The target is a bacterial DUF4258 domain-containing protein.

Target sequence: MTKDEAKECLREFAQIGCFQQSVHCRERMKERQITTDDVLNVFLWGKVTEIEYKKEFDSWQCKVIGKDIDGEDLVFIAGIYEHCHTVRCITVY

Starting nanobody, numbered sequentially along the chain: EVQVVESGGGLVQPGGSLRLSCAASGFALSSGDYGLGWYRQAPGNQHERVAIISLAMGPQYPDSVKGRFTISRDNAKNTGYLQMNSLKSEDTAVYYCAALNHGDLFKAYWGQGTQVTVSS

The two are predicted to dock like this:
């Protein structure tokens, strides 16, 4: 999977609002006061800067860099499963 | 501390069956952030994933074992299983279970392995 394919995958899931969030990601978002709208904004308009196949997981880990609604940098780690059948927010920085 | 321990390996004839167990501790298999995988390695070969299950994806298998192997788990016993049917000599390997953390970076926690030998 290429960075461009991963970006398109994240964008599609953001448009329909149908991605998953890990328990850890929700906790990190609460700590940082990050909302679901911030996630959507990053998945829609952000840039995939790193992508790695996790063979044990049969999944792609990708790093997505974008901005929150206030213009501050946000970095998400997302999981992409089964050729973009499922997308999961793993954590945020 | 997250740990998994495999058991149930052994010697079996071609066409036979075995069920491997993966006893988990330090986390709950019912948690939303952990999946389970089974892997094997024969001498001279690379690791091969033979089954994976998570709450996000359901069970998945490579073509080499599809229809013969079934991954499952029992949340009450905090134990995963690999049912292996119609075993072939090429299934001979050390089988490993891994706990797959999807919640805070992709981190796998490996067991020590259990030997499966299929020979006539």
């Amino acid at each position: 999977m290429t960075k461009d394919e991963a970006k398109e995958c994240l964008r599609e899931f953001a448009q329909i609002g149908c991605f998953q969030q890990s328990v850890h990601c929700r906790e990190r978002m609460k700590e940082r006061q990050i909302t679901t709208d911030d996630v959507l904004n990053v998945f829609l308009w952000g840039k995939v800067t790193e992508i790695e196949y996790k063979k044990e997981f049969d999944s792609w880990q990708c790093k997505v860099i974008g901005k929150d609604i206030d213009g501050e940098d946000l970095v998400f780690i997302a999981g992409i499963y089964e050729h973009c059948h499922t997308v999961r927010c793993i954590t945020v920085y | 501390e997250v740990q998994v321990v495999e058991s149930g390996g052994g010697l079996v004839q071609p066409g036979g069956s075995l069920r491997l167990s993966c006893a988990a501790s330090g986390f709950a298999l019912s948690s939303g952030d952990y999946g389970l995988g089974w892997y094997r390695q024969a001498p001279g070969n690379q690791h091969e994933r033979v089954a994976i299950i998570s709450l996000a994806m359901g069970p998945q298998y490579p073509d080499s074992v599809k229809g013969r192997f079934t991954i499952s788990r029992d949340n009450a016993k905090n134990t995963g299983y690999l049912q292996m049917n119609s075993l072939k000599s090429e299934d001979t390997a050390v089988y490993y279970c891994a706990a797959l953390n999807h919640g805070d970076l992709f981190k796998a926690y490996w067991g020590q392995g259990t030997q499966v030998t299929v020979s006539s």

All structures and outcomes here are computed predictions, with no laboratory measurement behind them.

## Mutant 1: D33E

The D33E variant is predicted to leave the nanobody less able to bind the target. In the starting design, which is the first baseline, Asp33 of CDR1 forms a salt bridge with target Arg88, rests against target Val23 and hydrogen-bonds to that valine's backbone. The mutant cannot be placed on the target with confidence. Glutamate keeps the charge but is longer by a methylene group, which suggests that reach matters here. Asp33 stays.

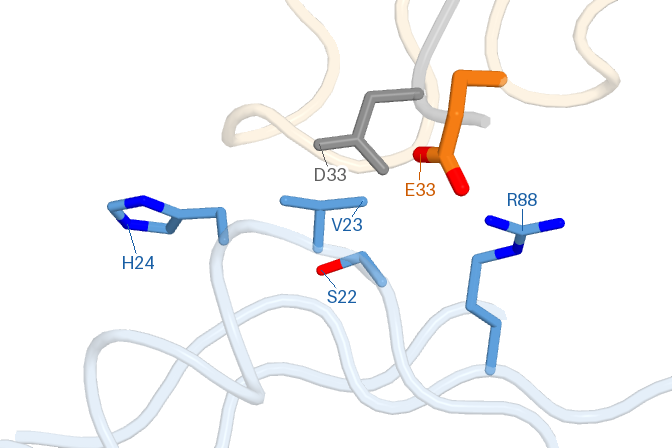
D33E beside target Ser22, Val23, His24 and Arg88, with the old side chain in gray, the new one in orange and target residues in blue. Each close-up shows one of several predicted models, with close polar atoms joined by dashes; the text goes by what most predictions agree on, which may be fewer bonds.

## Mutant 2: D104G

On this prediction, D104G would make binding stronger. Asp104 in CDR3 lies against target His24, whereas Gly104 forms a main-chain hydrogen bond with the backbone of Ile90, in a target strand. Binder His102 gains packing and a backbone hydrogen bond with target Arg88, although binder Phe106 loses touch with target Ser59. Small and flexible, glycine probably lets the loop settle against the strand. This mutant becomes the baseline.

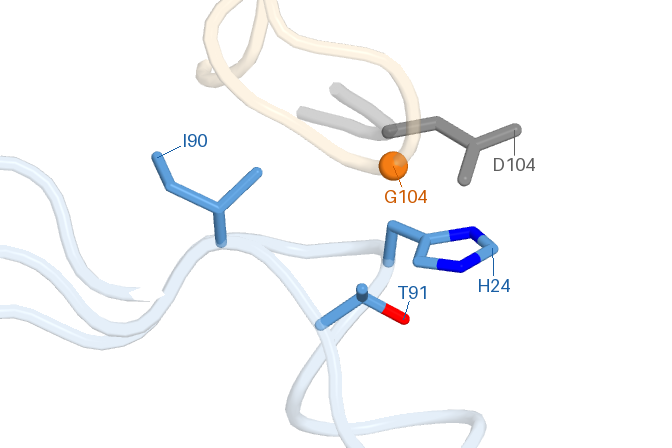
D104G with target His24, Ile90 and Thr91.

## Mutant 3: L55E

Relative to the baseline, L55E is expected to make the nanobody a better binder. Leu55 in CDR2 only grazes Gln20, in a target loop. Glu55 makes a backbone hydrogen bond with that residue, and neighbouring binder Ala56 gains one with target Thr86. A polar side chain may suit this spot better than a leucine with little to pack against, though no salt bridge appears. The substitution is carried forward alongside D104G.

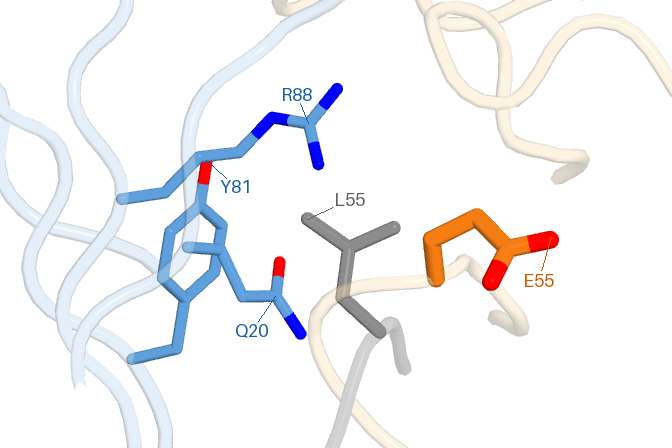
L55E near target Gln20, Tyr81 and Arg88.

## Mutant 4: A56Y

The predicted effect of A56Y is a decrease in binding. Ala56 in CDR2 touches target Tyr81 and has a backbone hydrogen bond with target Thr86. Tyrosine reaches both Tyr81 and Arg88 of the target but gives up that bond. Binder His102 also loses its hold on target Arg88, and binder Glu55 its bond to target Gln20. Despite new CDR3 contacts with target Ser22 and Phe57, the ring seems to displace more than it adds, and Ala56 is kept.

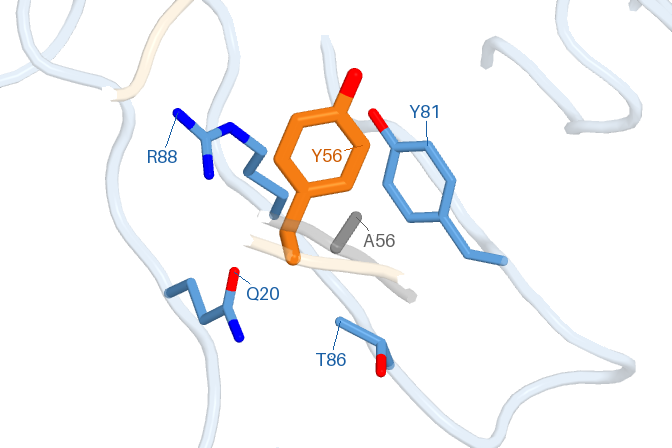
A56Y among target Gln20, Tyr81, Thr86 and Arg88.

## Mutant 5: K107V

Computed affinity following K107V turns out much lower. Lys107 in CDR3 hardly meets target Phe57, and the mutant yields no reliable complex, so the contacts do not explain the loss. A β-branched valine might disturb the shape of the loop next to binder Phe106. The baseline keeps lysine.

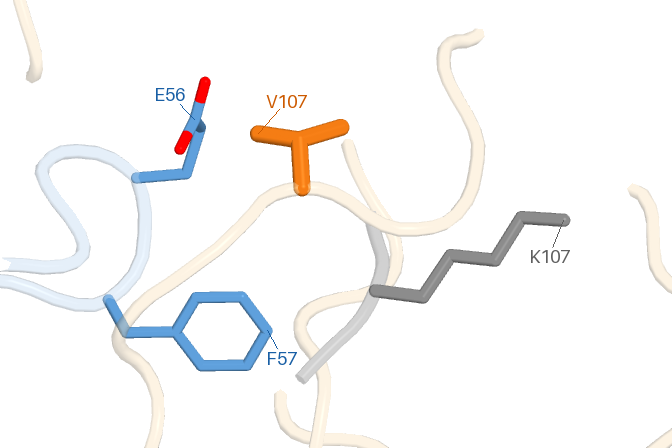
K107V laid onto the baseline's pose, with target Glu56 and Phe57.

## Mutant 6: L100A

The L100A variant is predicted to be far less able to bind the target. Leu100 in CDR3 packs against Phe57, a helical target residue also contacted by binder Ile52, His102 and Phe106. With alanine, no trustworthy binding arrangement emerges. A methyl group is probably too short to complete the hydrophobic enclosure of the target's ring. Leu100 remains.

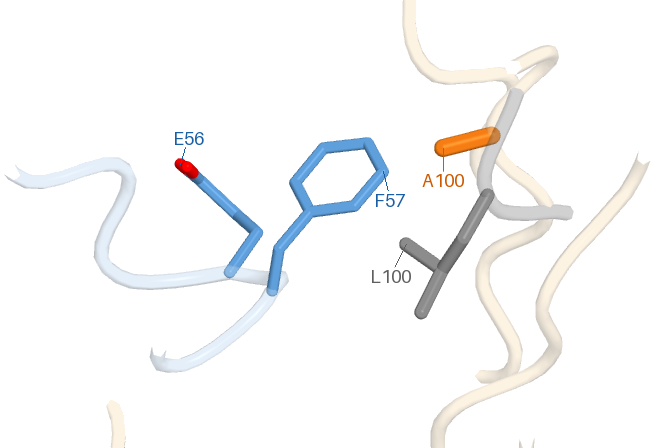
L100A laid onto the baseline's pose, beside target Glu56 and Phe57.

## Mutant 7: G104F

As modelled, G104F would make binding weaker. The new CDR3 ring leans on target His24, but the main-chain bond from Gly104 to target Ile90 disappears, as does the bond from binder Asp33 to the backbone of target His24. Binder Gly103 picks up a backbone hydrogen bond with target Ser22. The new contacts appear to be a poor exchange for the old, and glycine is retained.

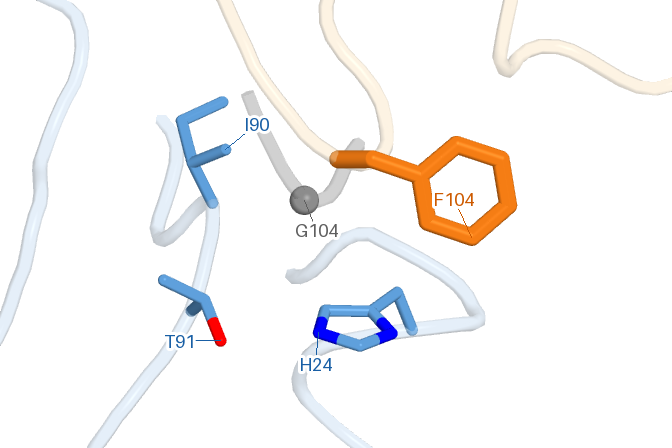
G104F with target His24, Ile90 and Thr91.

## Mutant 8: F106Y

Compared with the baseline, F106Y gives a better predicted binder. Phe106 in CDR3 sits among target Lys54, Phe57, Gln61, Gly79, Tyr81 and Ile90. Tyrosine preserves this packing except at Tyr81 and adds a hydrogen bond to target Ser59, while binder Gln60 loses its bond to target Glu82. The likely advantage is a ring that still fills the pocket and now offers a hydroxyl to its polar lining. Tyr106 joins Glu55 and Gly104 in the baseline.

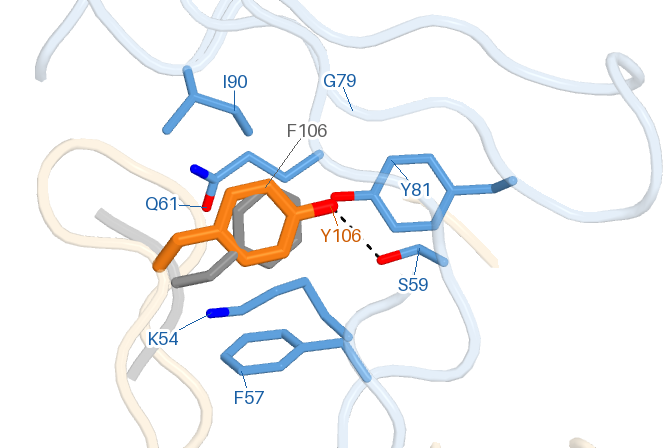
F106Y among target Lys54, Phe57, Ser59, Gln61, Gly79, Tyr81 and Ile90.

## Mutant 9: A108V

For A108V, the computed change in binding is a decrease. Ala108 in CDR3 only brushes target Phe57, while valine packs against both Glu56 and Phe57 of the target. Hydrogen bonds appear elsewhere, to target Ser22, Glu56 and Tyr81. However, binder Gly104 loses its bond to target Ile90, and binder Tyr106 its contacts with target Ser59 and Gly79. The added bulk may shift CDR3 out of a better position, so Ala108 stays.

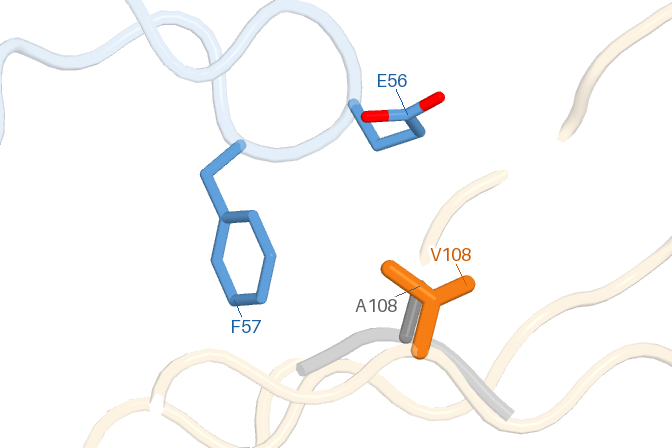
A108V beside target Glu56 and Phe57.

## Mutant 10: E55L

Predicted affinity after E55L comes out lower. The original CDR2 leucine, restored in this setting, keeps the backbone hydrogen bond that Glu55 makes with target Gln20, but binder Ala56 loses its bond to target Thr86. Taken with L55E, this suggests that the benefit of glutamate has more to do with the neighbouring Thr86 contact than with Gln20. Glu55 is kept.

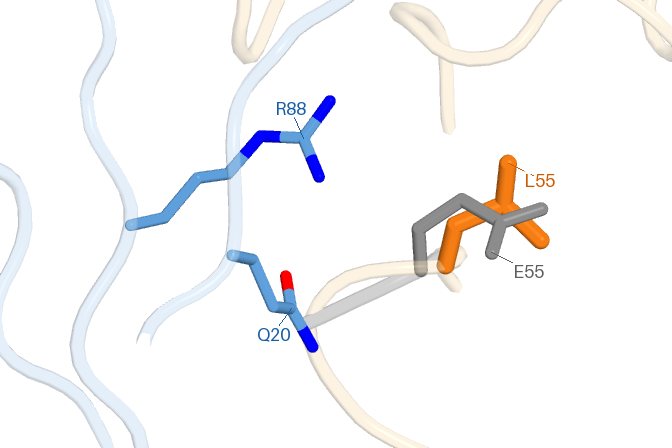
E55L near target Gln20 and Arg88.

## Mutant 11: H102Y

The H102Y variant is expected to leave the nanobody much less able to bind. His102 in CDR3 lies against target Phe57 and Arg88, hydrogen-bonds to target Tyr81 and has a backbone bond with Arg88. Tyrosine touches Phe57 and Tyr81 but makes none of these bonds. Binder Gly104 also parts from target Ile90, and binder Tyr106 from target Gly79. The larger ring apparently cannot reproduce the polar geometry of histidine, which remains in the baseline.

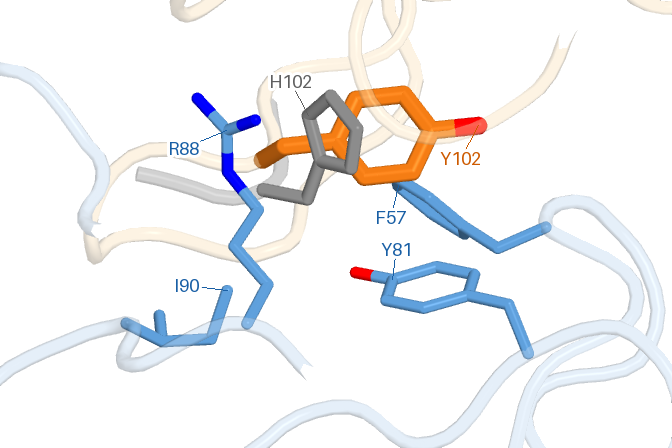
H102Y among target Phe57, Tyr81, Arg88 and Ile90.

## Mutant 12: G104K

On this prediction, G104K would make binding far weaker. Like phenylalanine, lysine rests on target His24 and forfeits glycine's main-chain bond with target Ile90. New hydrogen bonds from binder Gly103 to target Ser22 and from binder Tyr106 to target Tyr81 do not appear to compensate. Even a flexible side chain seems hard to accommodate, and Gly104 stays.

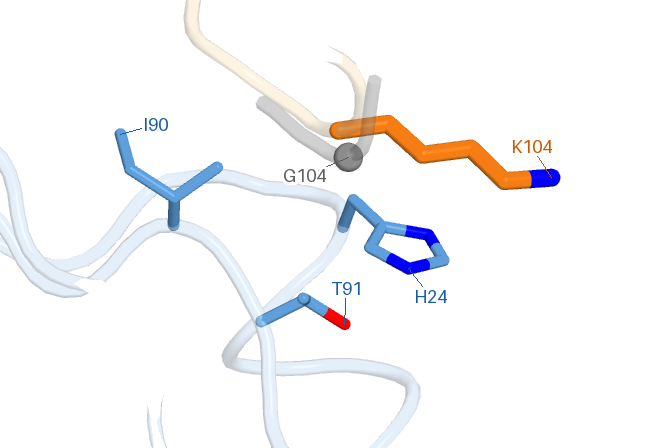
G104K with target His24, Ile90 and Thr91.

## Mutant 13: G104D

Relative to the baseline, G104D makes a much poorer predicted binder. The restored aspartate touches and hydrogen-bonds to target His24, while binder His102 and Tyr106 gain bonds to target Arg88 and Tyr81, respectively. Yet the backbone link to target Ile90 is gone again, along with the packing of Tyr106 against target Gly79. Since both charges fare badly, the likelier problem is having a side chain here at all. Glycine is kept.

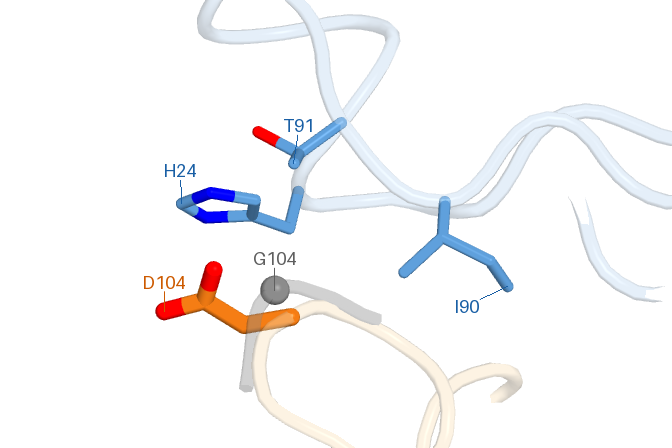
G104D beside target His24, Ile90 and Thr91.

## Mutant 14: G104N

The modelled effect of G104N is a large decrease in binding. Asparagine also trades the main-chain bond with target Ile90 for contact with target His24. Binder Gly103 bonds to target Ser22, and binder Tyr106 bonds to target Tyr81 while leaving target Gly79. This neutral counterpart of aspartate strengthens the inference that size or backbone freedom matters more than charge. The baseline is unchanged.

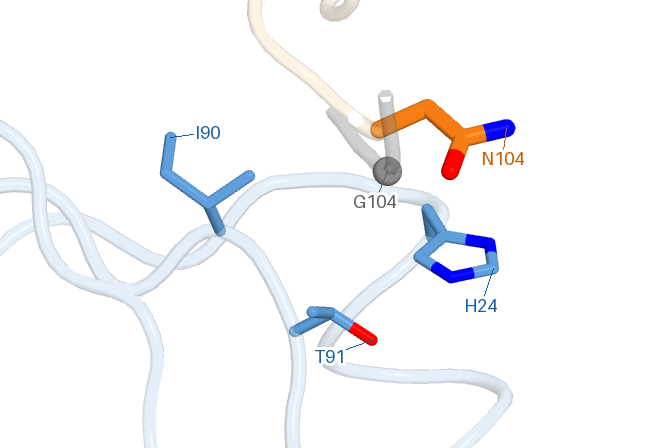
G104N near target His24, Ile90 and Thr91.

## Mutant 15: N101K

Computed affinity following N101K is lower. At this CDR3 position, asparagine and lysine alike make only glancing contact with target Phe57, so their own contacts offer no explanation. Binder Tyr106 gains a hydrogen bond to target Tyr81 and loses its packing against target Gly79, which hints at an indirect effect on the loop. Asn101 is retained.

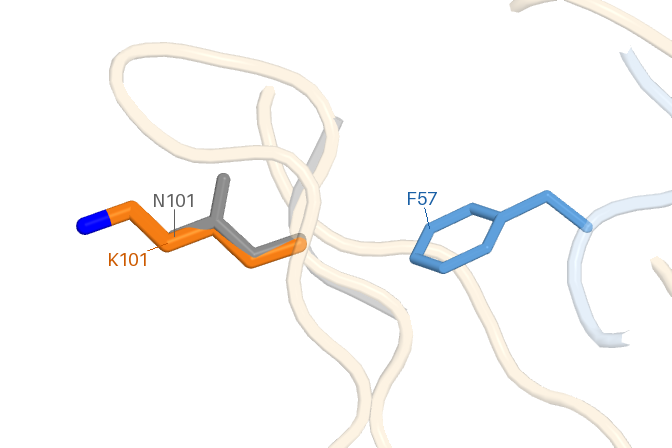
N101K beside target Phe57.

## Mutant 16: D33F

The D33F variant is predicted to be far less able to bind. In the current baseline, Asp33 of CDR1 hydrogen-bonds to the backbone of target Val23 and His24, packs against Val23 and pairs with target Arg88. The mutant has no dependable modelled position on the target. A phenyl ring can supply neither the charge nor the hydrogen bonds, which plausibly accounts for the loss. Asp33 remains.

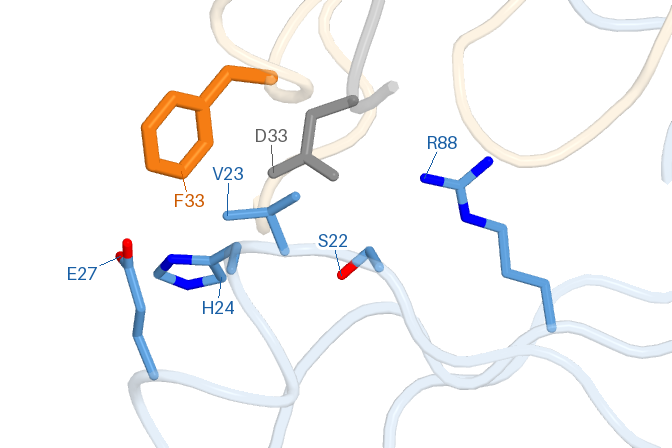
D33F with target Ser22, Val23, His24, Glu27 and Arg88.

## Mutant 17: D33S

As modelled, D33S would make binding much weaker. The complex is again too uncertain for new contacts to be read. Serine can form hydrogen bonds, but it is shorter than aspartate and uncharged, so it probably cannot link the target's Val23 and His24 backbone to its Arg88. Polarity alone seems insufficient, and aspartate is kept.

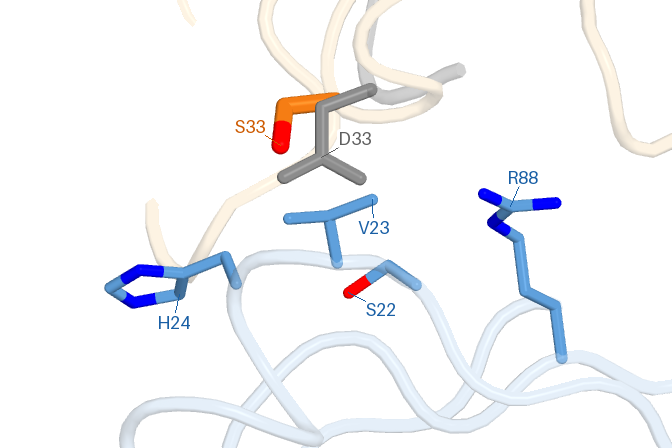
D33S with target Ser22, Val23, His24 and Arg88.

## Mutant 18: H102R

Against the baseline, H102R is expected to give a far poorer binder. Arginine retains histidine's contact with target Phe57, its hydrogen bond to target Tyr81 and its backbone bond with target Arg88, but brings a positive charge close to that of Arg88. The CDR2 backbone bonds to target Gln20 and Thr86 vanish, and binder Tyr106 leaves target Gly79. Repulsion may add to the problem of size suggested by H102Y. His102 stays.

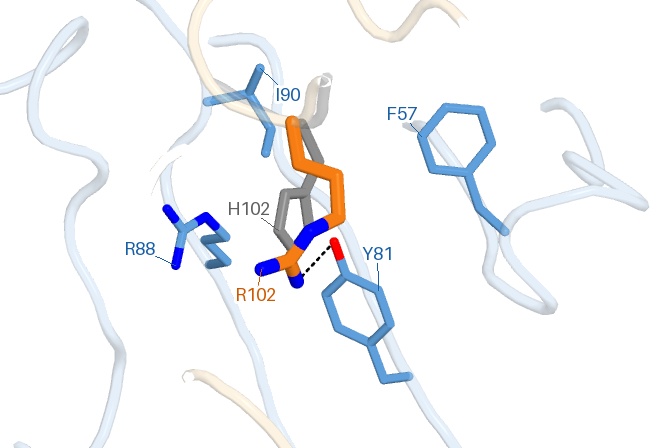
H102R among target Phe57, Tyr81, Arg88 and Ile90.

## The resulting design

The best design of the series is mutant 8, which carries L55E, D104G and F106Y. It is predicted to bind far better than the starting nanobody, and its interface is modelled with moderate confidence.

Final sequence: EVQVVESGGGLVQPGGSLRLSCAASGFALSSGDYGLGWYRQAPGNQHERVAIISEAMGPQYPDSVKGRFTISRDNAKNTGYLQMNSLKSEDTAVYYCAALNHGGLYKAYWGQGTQVTVSS

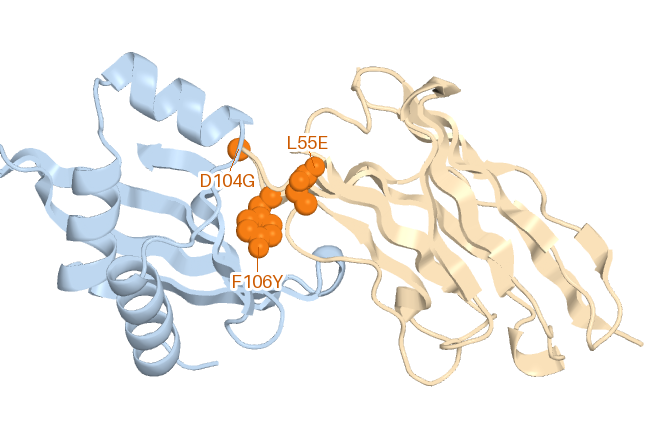
The whole final complex, with the target in pale blue, the binder in pale orange and the side chains that differ from the start as orange spheres.

## What the target asks of a binder

The predictions favor a CDR3 that encloses target Phe57 and brings its own backbone up to the target strand bearing Arg88 and Ile90. On the binder, this calls for the hydrophobic bulk of leucine at 100, a compact, hydrogen-bonding histidine at 102, glycine at 104, and a tyrosine at 106 that can reach target Ser59. In CDR1, aspartate at 33 appears to have both the length and the charge to join target Arg88 to the helical backbone at Val23 and His24. In CDR2, glutamate at 55 and a small alanine at 56 go with backbone bonds to target Gln20 and Thr86.

Other binder contacts are present but untested by substitution. Framework Tyr39 and Trp110 lie against target Glu56, and framework Arg49 forms a salt bridge with target Asp58. In CDR2, Ile52 meets target Phe57, and Met57 meets target Tyr81 and Glu82.

The predictions disfavor a side chain at binder position 104, added bulk at 56, 102 or 108, a shortened Leu100, replacement of Asp33, and positive charge beside target Arg88. Binder Asn101 and Lys107 also merit caution, although they scarcely contact the target. Several mutants with weaker predicted binding gain contacts while losing the backbone bond to target Ile90 or Thr86, so a new contact is best judged by what it displaces.